# Editing a nanobody against Arabidopsis SKP1-like protein 7

The target was SKP1-like protein 7 from Arabidopsis thaliana.

Target sequence: MSTKKIMLKSSDGKMFEIEEETARQCQTIAHMIEAECTDNVIPVSNVTSEILEMVIEYCNKHHVDAANPCSDEDLKKWDKEFMEKDQYTIFHLMNAAYDLHIKSLLALAYQTVADMVNDNKWAFE

Starting nanobody, numbered sequentially rather than by an antibody scheme: QLQLVESGGGLVQAGGSMRLSCAASRNVFLALLGWHRQAPGKQRELVAKILLGRPQYADSVKGRFTISRDNTKNTVYLQMNSLKVEDTAVYYCAAYDLQEGKDYWGQGTQVTVSS

The two are predicted to dock like this:
């Protein structure tokens, strides 16, 4: 059985090759594969190539490590290091994860942004 | 620099509805956006805030107020329903720019709820 690959196209036109099985872990991409299976190229129209590359890196890491539950602590450490990015990048990753319905990345990015925001400035009574 | 301009305030009877608008002078997608209010003689209090389409509300306004944003118009809204006299205040639009780590405030708009 040959491993099937798909192409993702970023908003700025750059192409990324990814294993179909890894891409299907992203709910929105999986739906696009099922709906548009006559085309090898799936557009990710609201995500730049820089951000899409990071999204793919995350999905590749979590696909492999999801099959090995003994690495949960190592995966948490990897996630922490993966989020060592500037605020602009984290915000765009969160936006991309929301648009692509990548629940685990969205939760991770949201928590990172929340930690950056000083909640005491705008606290509810 | 970011300028915020509120509009839509005024006089309304208790039980009524009112929609506040806040126009931003530039894109605010990298910002925590919110509405605060200050009644006479009281401290300014947070009413609602929104980050990436996820709103949060003060307990006193939950179910009555809705914060939303229109990214195409760089505008933040506060829909206020079932208004009460205690909602009377000056309402301020605010943005916390995540890149700059800096607050921006509007000039405020008066909302008066009469019984």
């Amino acid at each position: 059985m040959s491993t099937k690959k798909i192409m993702l196209k970023s908003s700025d036109g750059k192409m990324f090759e990814i294993e179909e099985e890894t891409a299907r872990q992203c709910q929105t991409i999986a739906h696009m594969i099922e709906a548009e299976c006559t085309d090898n190229v799936i557009p990710v129209s609201n995500v730049t190539s820089e951000i899409l590359e990071m999204v793919i890196e995350y999905c590749n890491k979590h696909h492999v490590d999801a099959a090995n539950p003994c690495s949960d602590e190592d995966l948490k450490k990897w996630d922490k290091e993966f989020m060592e990015k500037d605020q602009y990048t984290i915000f765009h990753l969160m936006n991309a994860a929301y648009d692509l319905h990548i629940k685990s990345l969205l939760a991770l990015a949201y928590q990172t942004v929340a930690d950056m925001v000083n909640d005491n400035k705008w606290a509810f009574e | 620099q970011l300028q915020l301009v509120e509009s839509g305030g005024g006089l309304v009877q208790a039980g009524g509805s009112m929609r506040l608008s806040c126009a931003a002078s530039r894109n605010v997608f990298l910002a925590l956006l919110g509405w605060h209010r200050q009644a006479p003689g009281k401290q300014r209090e947070l009413v609602a805030k929104i980050l990436l389409g996820r709103p949060q509300y003060a307990d006193s306004v939950k179910g009555r107020f809705t914060i939303s944003r229109d990214n195409t118009k760089n505008t933040v809204y506060l829909q206020m329903n079932s208004l009460k006299v205690e909602d009377t205040a000056v309402y301020y639009c605010a943005a916390y720019d995540l890149q700059e780590g800096k607050d921006y405030w509007g000039q405020g708009t008066q909302v008066t709820v009469s019984s």

All structures and binding outcomes below are computed predictions, with no experimental measurements behind them.

## The nanobody's CDR loops

Round 1 changed binder tyrosine 57 to methionine in CDR2 and alanine 95 to tyrosine in CDR3, and the predicted interface became neither stronger nor weaker. Neither the variant nor its parent, the best design so far, could be placed reliably on the target. The starting design remained the parent.

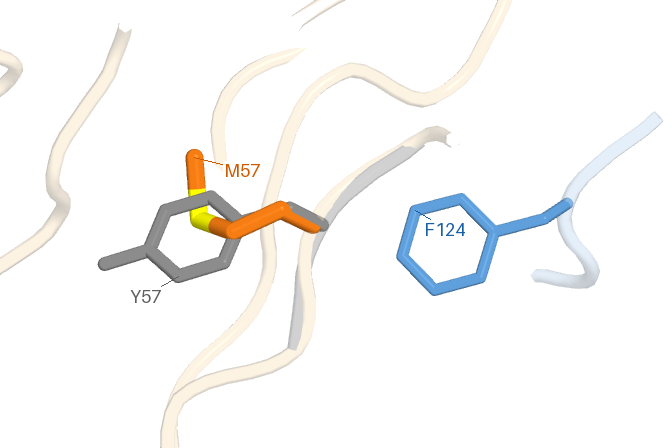
Tyrosine 57 to methionine near target Phe124, with the parent overlaid on the new pose, the old side chain gray, the new one orange and target residues blue. Only one of the repeated predictions is pictured each time, with dashes for its possible hydrogen bonds; the text counts only contacts that most of the models share.

In round 2, glycine 34 to isoleucine (CDR1), leucine 52 to histidine (CDR2) and glutamine 99 to threonine (CDR3) were predicted to make the nanobody bind worse. Its placement stayed uncertain, so no contact could explain the decline, and the edits were dropped.

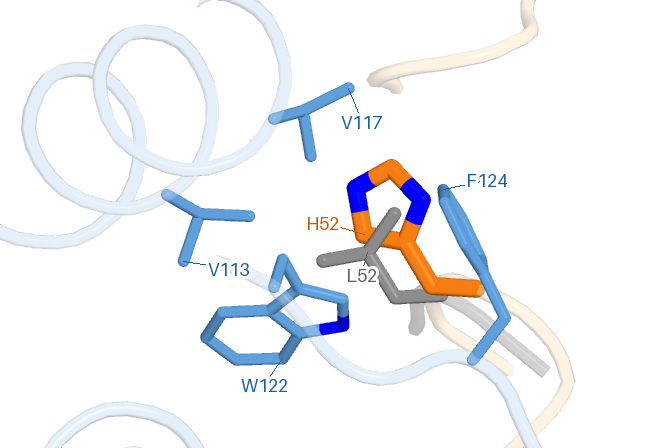
Leucine 52 to histidine, with the parent overlaid, near target Val113, Val117, Trp122 and Phe124.

With tyrosine 96 to glutamate and glutamine 99 to histidine in CDR3, the round 3 binder was expected to underperform the parent. Again there was no dependable binding geometry to interpret, and neither edit was kept.

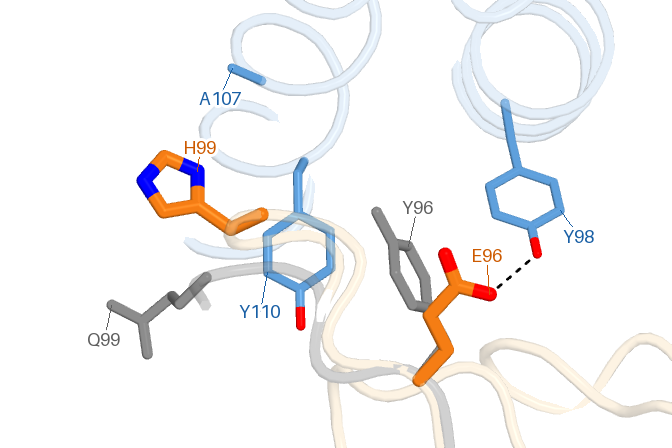
Tyrosine 96 to glutamate and glutamine 99 to histidine, with the parent overlaid, near target Tyr98, Ala107 and Tyr110.

Round 4 combined phenylalanine 29 to methionine in CDR1 with leucine 52 to tyrosine and arginine 54 to methionine in CDR2, which left predicted binding about as it was. This variant did adopt a defined pose. Met29 lay against target Phe91 and Asn95, and Met54 against target Tyr110, while Tyr52 touched target Asn95 and Tyr98 and hydrogen-bonded to Asp99. These contacts brought no clear advantage, and the parent stayed.

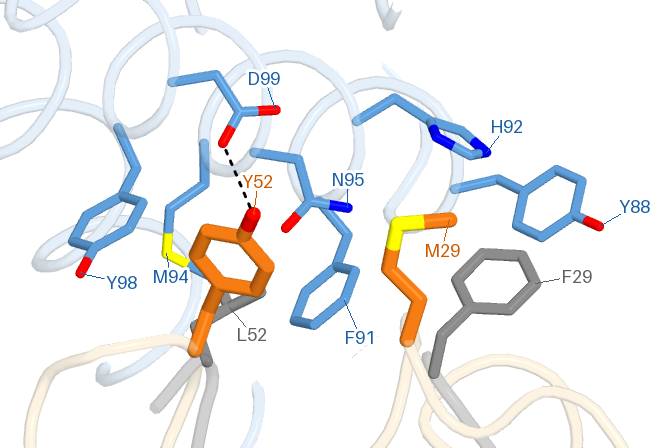
Leucine 52 to tyrosine and phenylalanine 29 to methionine, with target Phe91, Asn95, Tyr98 and Asp99.

The round 5 variant, carrying leucine 30 to methionine in CDR1 with tyrosine 96 to arginine and leucine 98 to proline in CDR3, was a weaker predicted binder. It was set aside, with no trustworthy pose to show why.

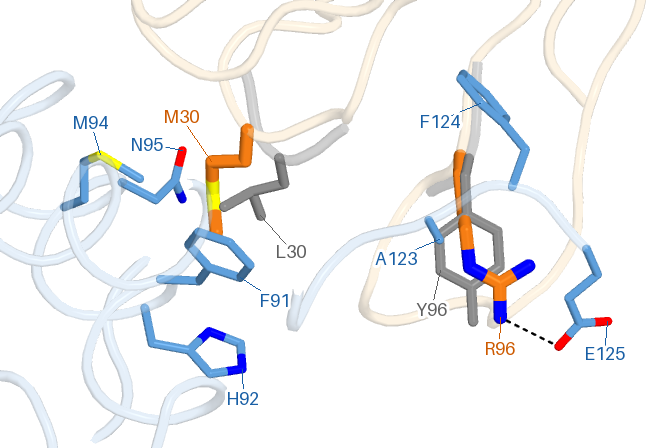
Tyrosine 96 to arginine and leucine 30 to methionine, with the parent overlaid, near target Phe91, His92, Asn95 and Phe124.

As a result of phenylalanine 29 to arginine (CDR1) and glutamine 56 to glutamate (CDR2) in round 6, predicted affinity increased. Unlike the parent, the variant settled into a defined pose. Arg29 formed a salt bridge with target Asp99 and a hydrogen bond to Asn95, and Glu56 rested against target Phe124. A charge pair that phenylalanine could not offer may have helped orient the binder, although the edits were not tested separately. Both were carried forward.

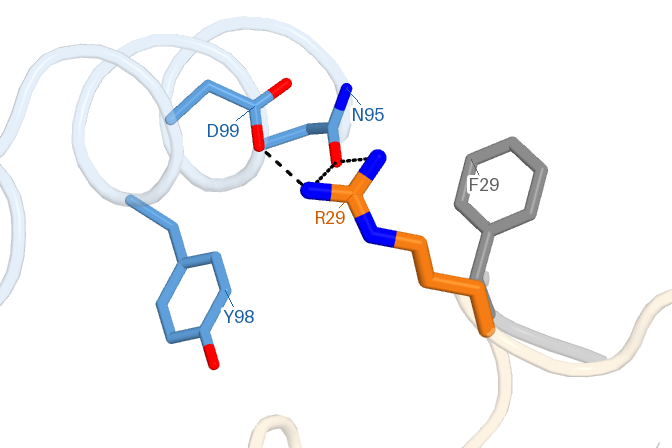
Phenylalanine 29 to arginine, with the parent overlaid, near target Asn95, Tyr98 and Asp99.

## CDR2 and CDR3 against the target helices

Under glycine 53 to aspartate (CDR2), leucine 98 to phenylalanine and glutamine 99 to glutamate (both CDR3) in round 7, the modelled interface became stronger. Asp53 reached target Tyr98, where glycine had made no lasting contact. Binder Phe98 gave up leucine's backbone hydrogen bond to target Gln87 but extended its packing from Phe91 and Val113 to Val117. Glu99 settled against target Tyr88, which glutamine had only grazed. The broader packing may have outweighed the lost hydrogen bonds, which included that from Arg29 to target Asn95. All three edits entered the parent.

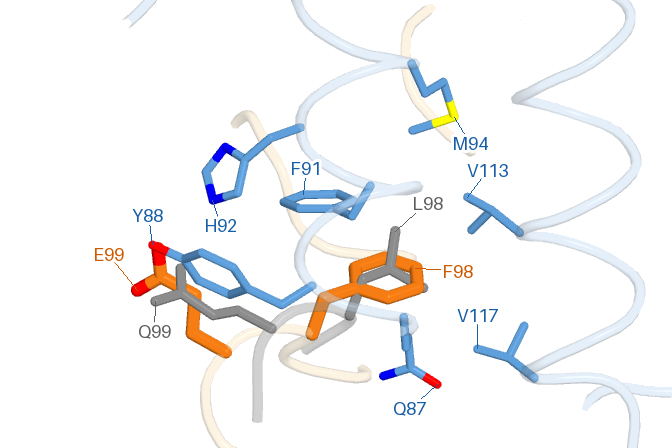
Leucine 98 to phenylalanine and glutamine 99 to glutamate, with target Tyr88, Phe91, Val113 and Val117.

In round 8, alanine 31 to phenylalanine (CDR1), aspartate 53 to glycine and arginine 54 to leucine made no clear difference to predicted binding. Phe31 only brushed target Phe91, and Gly53 largely withdrew from target Tyr98. Leu54, however, added target Tyr98 and Leu106 to arginine's contact with Tyr110, and Arg29 regained its bond to target Asn95. Gains and losses may have cancelled, and the parent was retained.

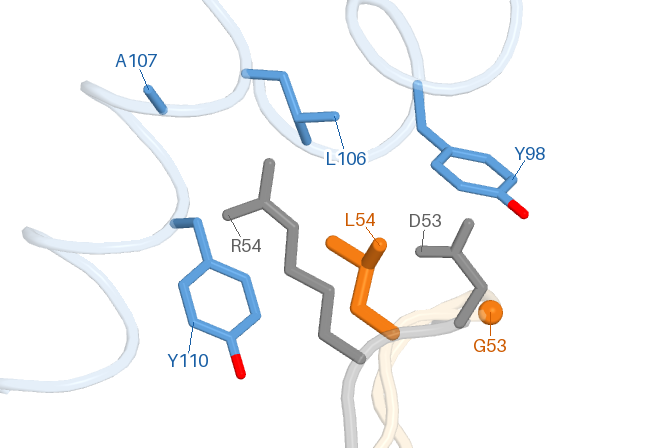
Arginine 54 to leucine and aspartate 53 to glycine, with target Tyr98, Leu106 and Tyr110.

With arginine 54 to glutamate and phenylalanine 98 to proline, the round 9 binder was predicted to outbind the parent. Position 54 stayed against target Tyr110, and Pro98 kept target Phe91 while losing Val113 and Val117. Nearby, binder Leu30 gained contact with target His92, and binder Tyr96 with target Phe91. Proline restricts the backbone and may have steadied CDR3, but its share could not be separated from that of the charge reversal. This variant became the parent.

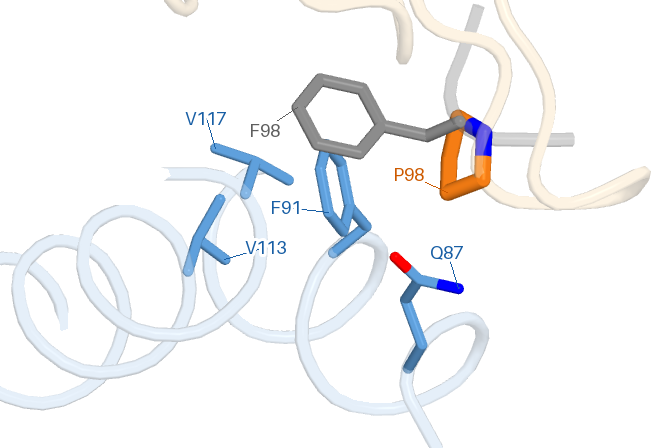
Phenylalanine 98 to proline, with target Gln87, Phe91, Val113 and Val117.

## CDR1 and the surface around target Asn95

Round 10 changed arginine 29 to tyrosine, leucine 30 to alanine and leucine 32 to isoleucine, which sharply reduced predicted binding. Tyr29 hydrogen-bonded to target Asp99 but could not form the salt bridge. Ala30 scarcely reached target Phe91, His92 and Asn95, which leucine had covered. These losses probably outweighed the new contact of Ile32 with target Phe91, and the edits were discarded.

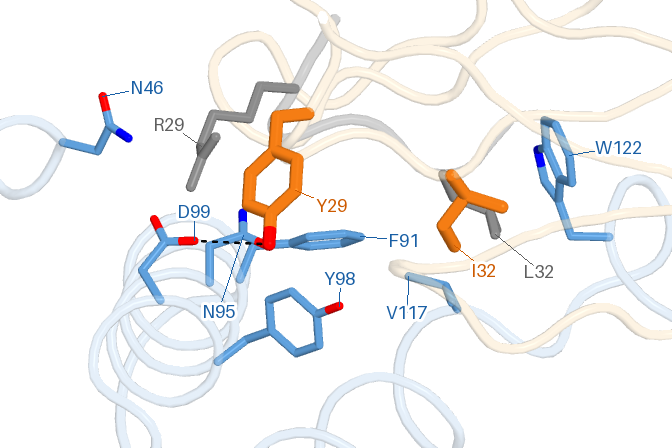
Arginine 29 to tyrosine and leucine 32 to isoleucine, with target Phe91, Asn95, Asp99, Val117 and Trp122.

The round 11 variant, with arginine 29 to glutamine, leucine 30 to glutamine and alanine 94 to valine (CDR3), was predicted to bind about as well as the parent. Gln29 made no stable contact, but Gln30 hydrogen-bonded to target Asn95 and Asp99, perhaps compensating by taking over arginine's partners. Val94 touched target Trp122 as alanine had. The parent was unchanged.

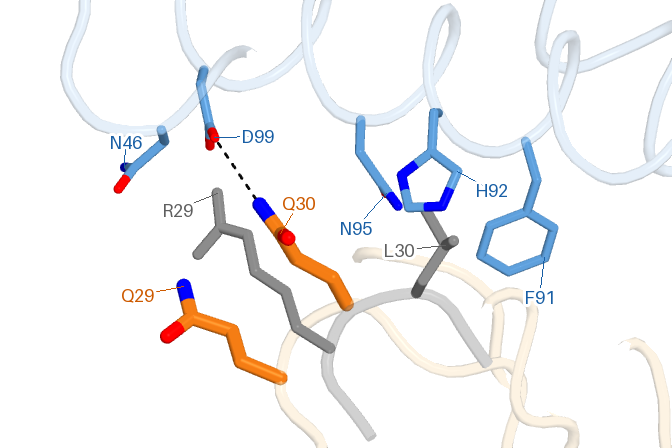
Leucine 30 to glutamine and arginine 29 to glutamine, with target Asn46, Phe91, His92, Asn95 and Asp99.

After round 12 returned arginine 29 to phenylalanine, glutamate 54 to arginine and proline 98 to leucine, computed affinity decreased. Leu98 recovered its backbone bond to target Gln87 and its contact with Val113, and Arg54 stayed on target Tyr110. Phe29, however, only skimmed target Asn95, and binder Leu30 slipped off target His92 and Asn95. The loosened CDR1, now without its salt bridge, was a plausible cause. None of the reversions was kept.

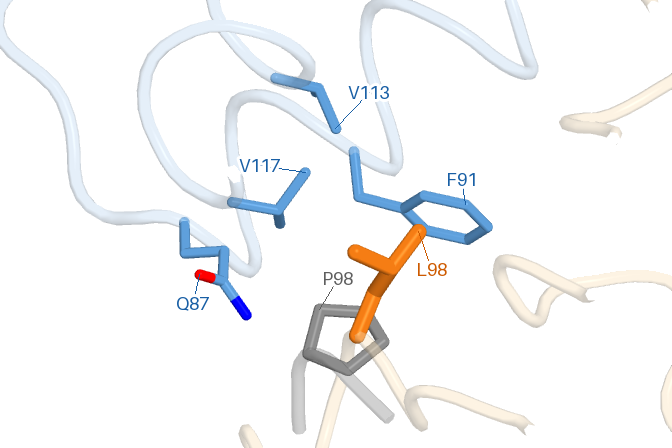
Proline 98 to leucine, with target Gln87, Phe91, Val113 and Val117.

## The target's C-terminal tail and neighboring helices

Under arginine 29 to phenylalanine, tyrosine 96 to arginine and aspartate 103 to threonine (CDR3) in round 13, the predicted interface became far weaker. The binder could no longer be placed with confidence. In the parent, Tyr96 had hydrogen-bonded to target Gln87 and nestled among Phe91, Val117 and Trp122, a largely nonpolar site likely to suit arginine poorly. Asp103 had formed a salt bridge with target Lys121 and a hydrogen bond to Trp122. With Arg29 also gone, no single edit could be blamed, and all were dropped.

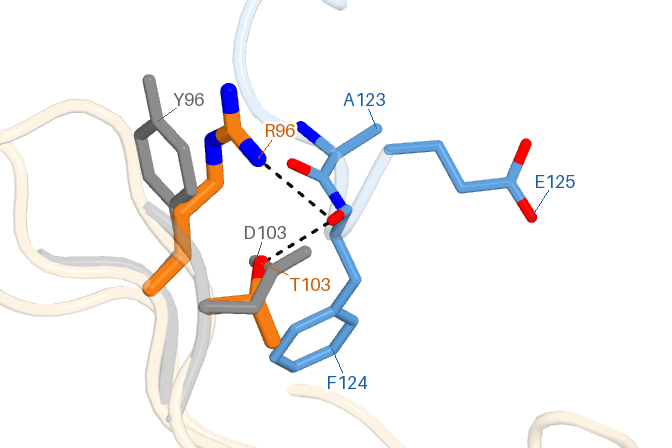
Tyrosine 96 to arginine and aspartate 103 to threonine, with the parent overlaid, near target Ala123, Phe124 and Glu125.

In round 14, leucine 32 to methionine and glutamate 54 to leucine were predicted to leave the nanobody binding much as before. Met32 preserved the hydrophobic contacts with target Val117 and Trp122, and Leu54 remained on target Tyr110, although Asp53 lost its packing against target Tyr98. A negative charge at position 54 thus seemed dispensable. The parent stayed.

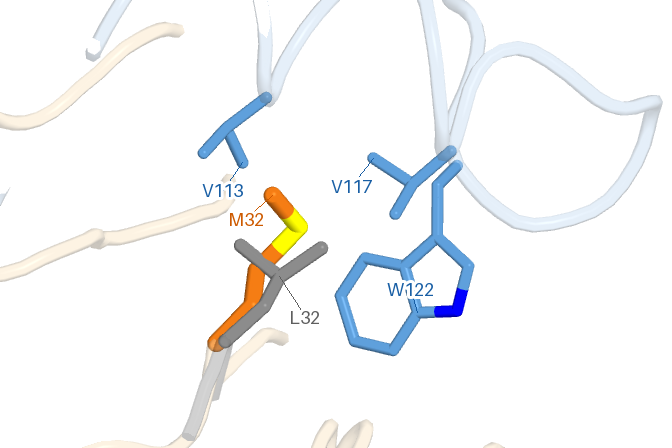
Leucine 32 to methionine, with target Val113, Val117 and Trp122.

With arginine 29 to phenylalanine, leucine 30 to phenylalanine and glutamate 56 to glutamine, the round 15 binder was expected to fall far short of the parent. Phe29 held none of arginine's contacts, and Phe30 traded target His92 for Met94. Gln56 still touched target Phe124 but lacked glutamate's hydrogen bond to Tyr110, and framework contacts with the target's tail also thinned. The loss of polar anchors probably contributed, and the variant was rejected.

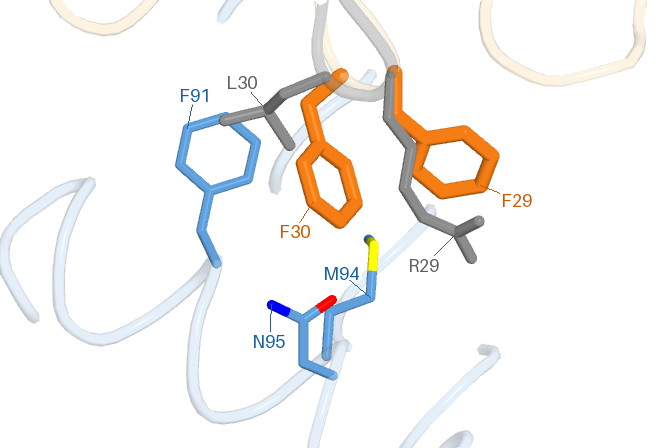
Leucine 30 to phenylalanine and arginine 29 to phenylalanine, with the parent overlaid, near target Phe91, Met94 and Asn95.

Round 16 changed lysine 49 to isoleucine and glutamate 54 to valine, both in CDR2, which reduced modelled binding. Ile49 still lay against target Trp122 and Phe124, and Val54 against target Tyr110. An isoleucine side chain cannot donate lysine's hydrogen bond to the backbone of target Trp122, which may explain the decline, though valine could have contributed. Neither edit was adopted.

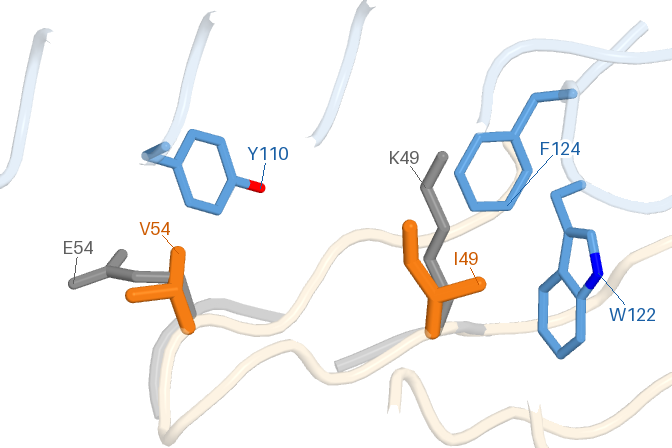
Lysine 49 to isoleucine and glutamate 54 to valine, with target Tyr110, Trp122 and Phe124.

## CDR1 and CDR3 around target Phe91

The round 17 variant, with arginine 29 to phenylalanine and leucine 30 to phenylalanine, was a far weaker predicted binder. Both rings reached target Tyr98, but the salt bridge to Asp99 vanished, and binder Leu51 lost target Met94 and Val113. This pair was therefore enough for a large decline without the position 56 edit of round 15. It was not carried forward.

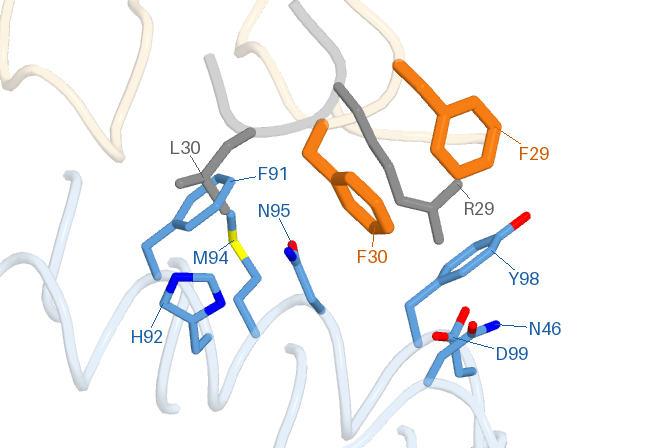
Leucine 30 to phenylalanine and arginine 29 to phenylalanine, with target Phe91, Asn95, Tyr98 and Asp99.

As a result of arginine 29 to asparagine and proline 98 to phenylalanine in round 18, predicted affinity decreased. The short, neutral Asn29 found no steady partner. Binder Phe98 regained target Val113 and Val117, but the contacts that Leu30 and Tyr96 had acquired in round 9 disappeared. The added packing apparently could not offset these losses, and the parent was kept.

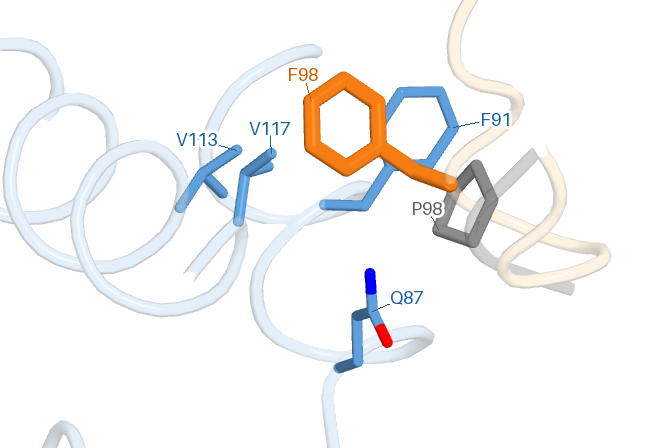
Proline 98 to phenylalanine, with target Gln87, Phe91, Val113 and Val117.

Under arginine 29 to tyrosine, tyrosine 96 to arginine and aspartate 103 to threonine in round 19, the computed interface became much weaker. As in round 13, no reliable pose survived the removal of both salt bridges and the Tyr96 ring. Tyrosine rather than phenylalanine at position 29 offered no rescue, and the edits were discarded.

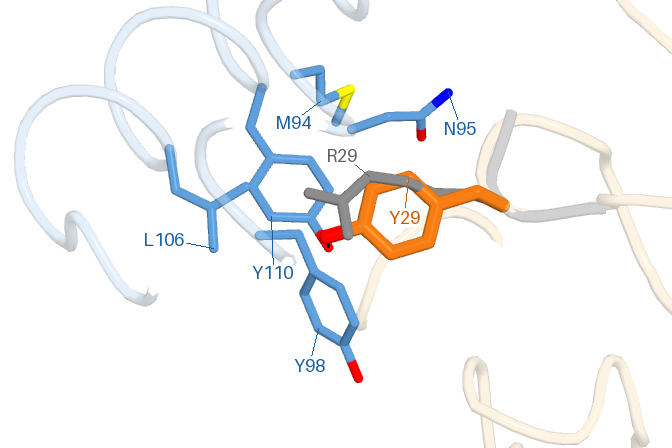
Arginine 29 to tyrosine, with the parent overlaid, near target Met94, Asn95, Tyr98, Leu106 and Tyr110.

## The whole interface

The best design was the one from round 9: QLQLVESGGGLVQAGGSMRLSCAASRNVRLALLGWHRQAPGKQRELVAKILLDEPEYADSVKGRFTISRDNTKNTVYLQMNSLKVEDTAVYYCAAYDPEEGKDYWGQGTQVTVSS

It carried phenylalanine 29 to arginine, glycine 53 to aspartate, arginine 54 to glutamate, glutamine 56 to glutamate, leucine 98 to proline and glutamine 99 to glutamate. It was predicted to bind far better than the starting design, with moderate confidence in the modelled interface.

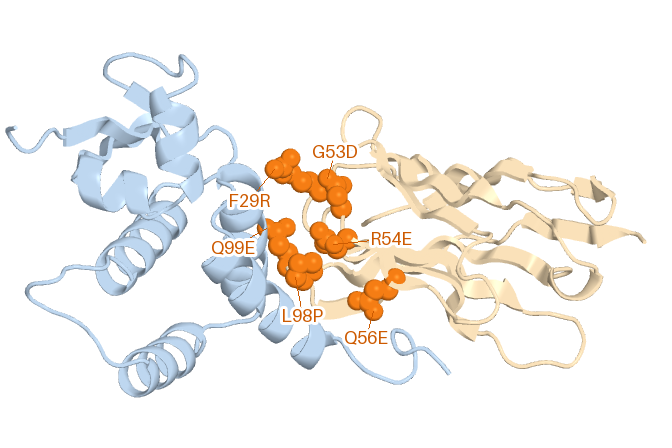
The final complex, with the target pale blue, the binder pale orange and side chains that differ from the start as orange spheres.

The predictions favored a hydrophobic center held by polar anchors. On the target helices, binder Leu30 covered Phe91, His92 and Asn95, while binder Leu51 and Leu52 shared Met94. Binder Tyr96 and Leu32 met target Val117 and Trp122, with methionine tolerated at position 32. Framework residues His36, Leu46 and Trp105 lined the target's tail but were never edited.

The favored anchors were arginine at binder position 29 for target Asp99 and Asn95, lysine at 49 for the target Trp122 backbone, glutamate at 56 for target Tyr110, and aspartate at 103 for target Lys121. Binder Asp53, Pro98 and Glu99 accompanied gains and each lay against a target aromatic ring, whereas position 54 reached target Tyr110 with charged and nonpolar side chains alike.

The predictions disfavored combinations that replaced Arg29 with an aromatic residue, put alanine or phenylalanine at 30, placed a charge at 96, or removed the polar groups of Lys49 or Asp103. Losing Arg29 was tolerated only when Gln30 engaged the same target partners. Because every round combined edits, these preferences for individual positions remain inferences.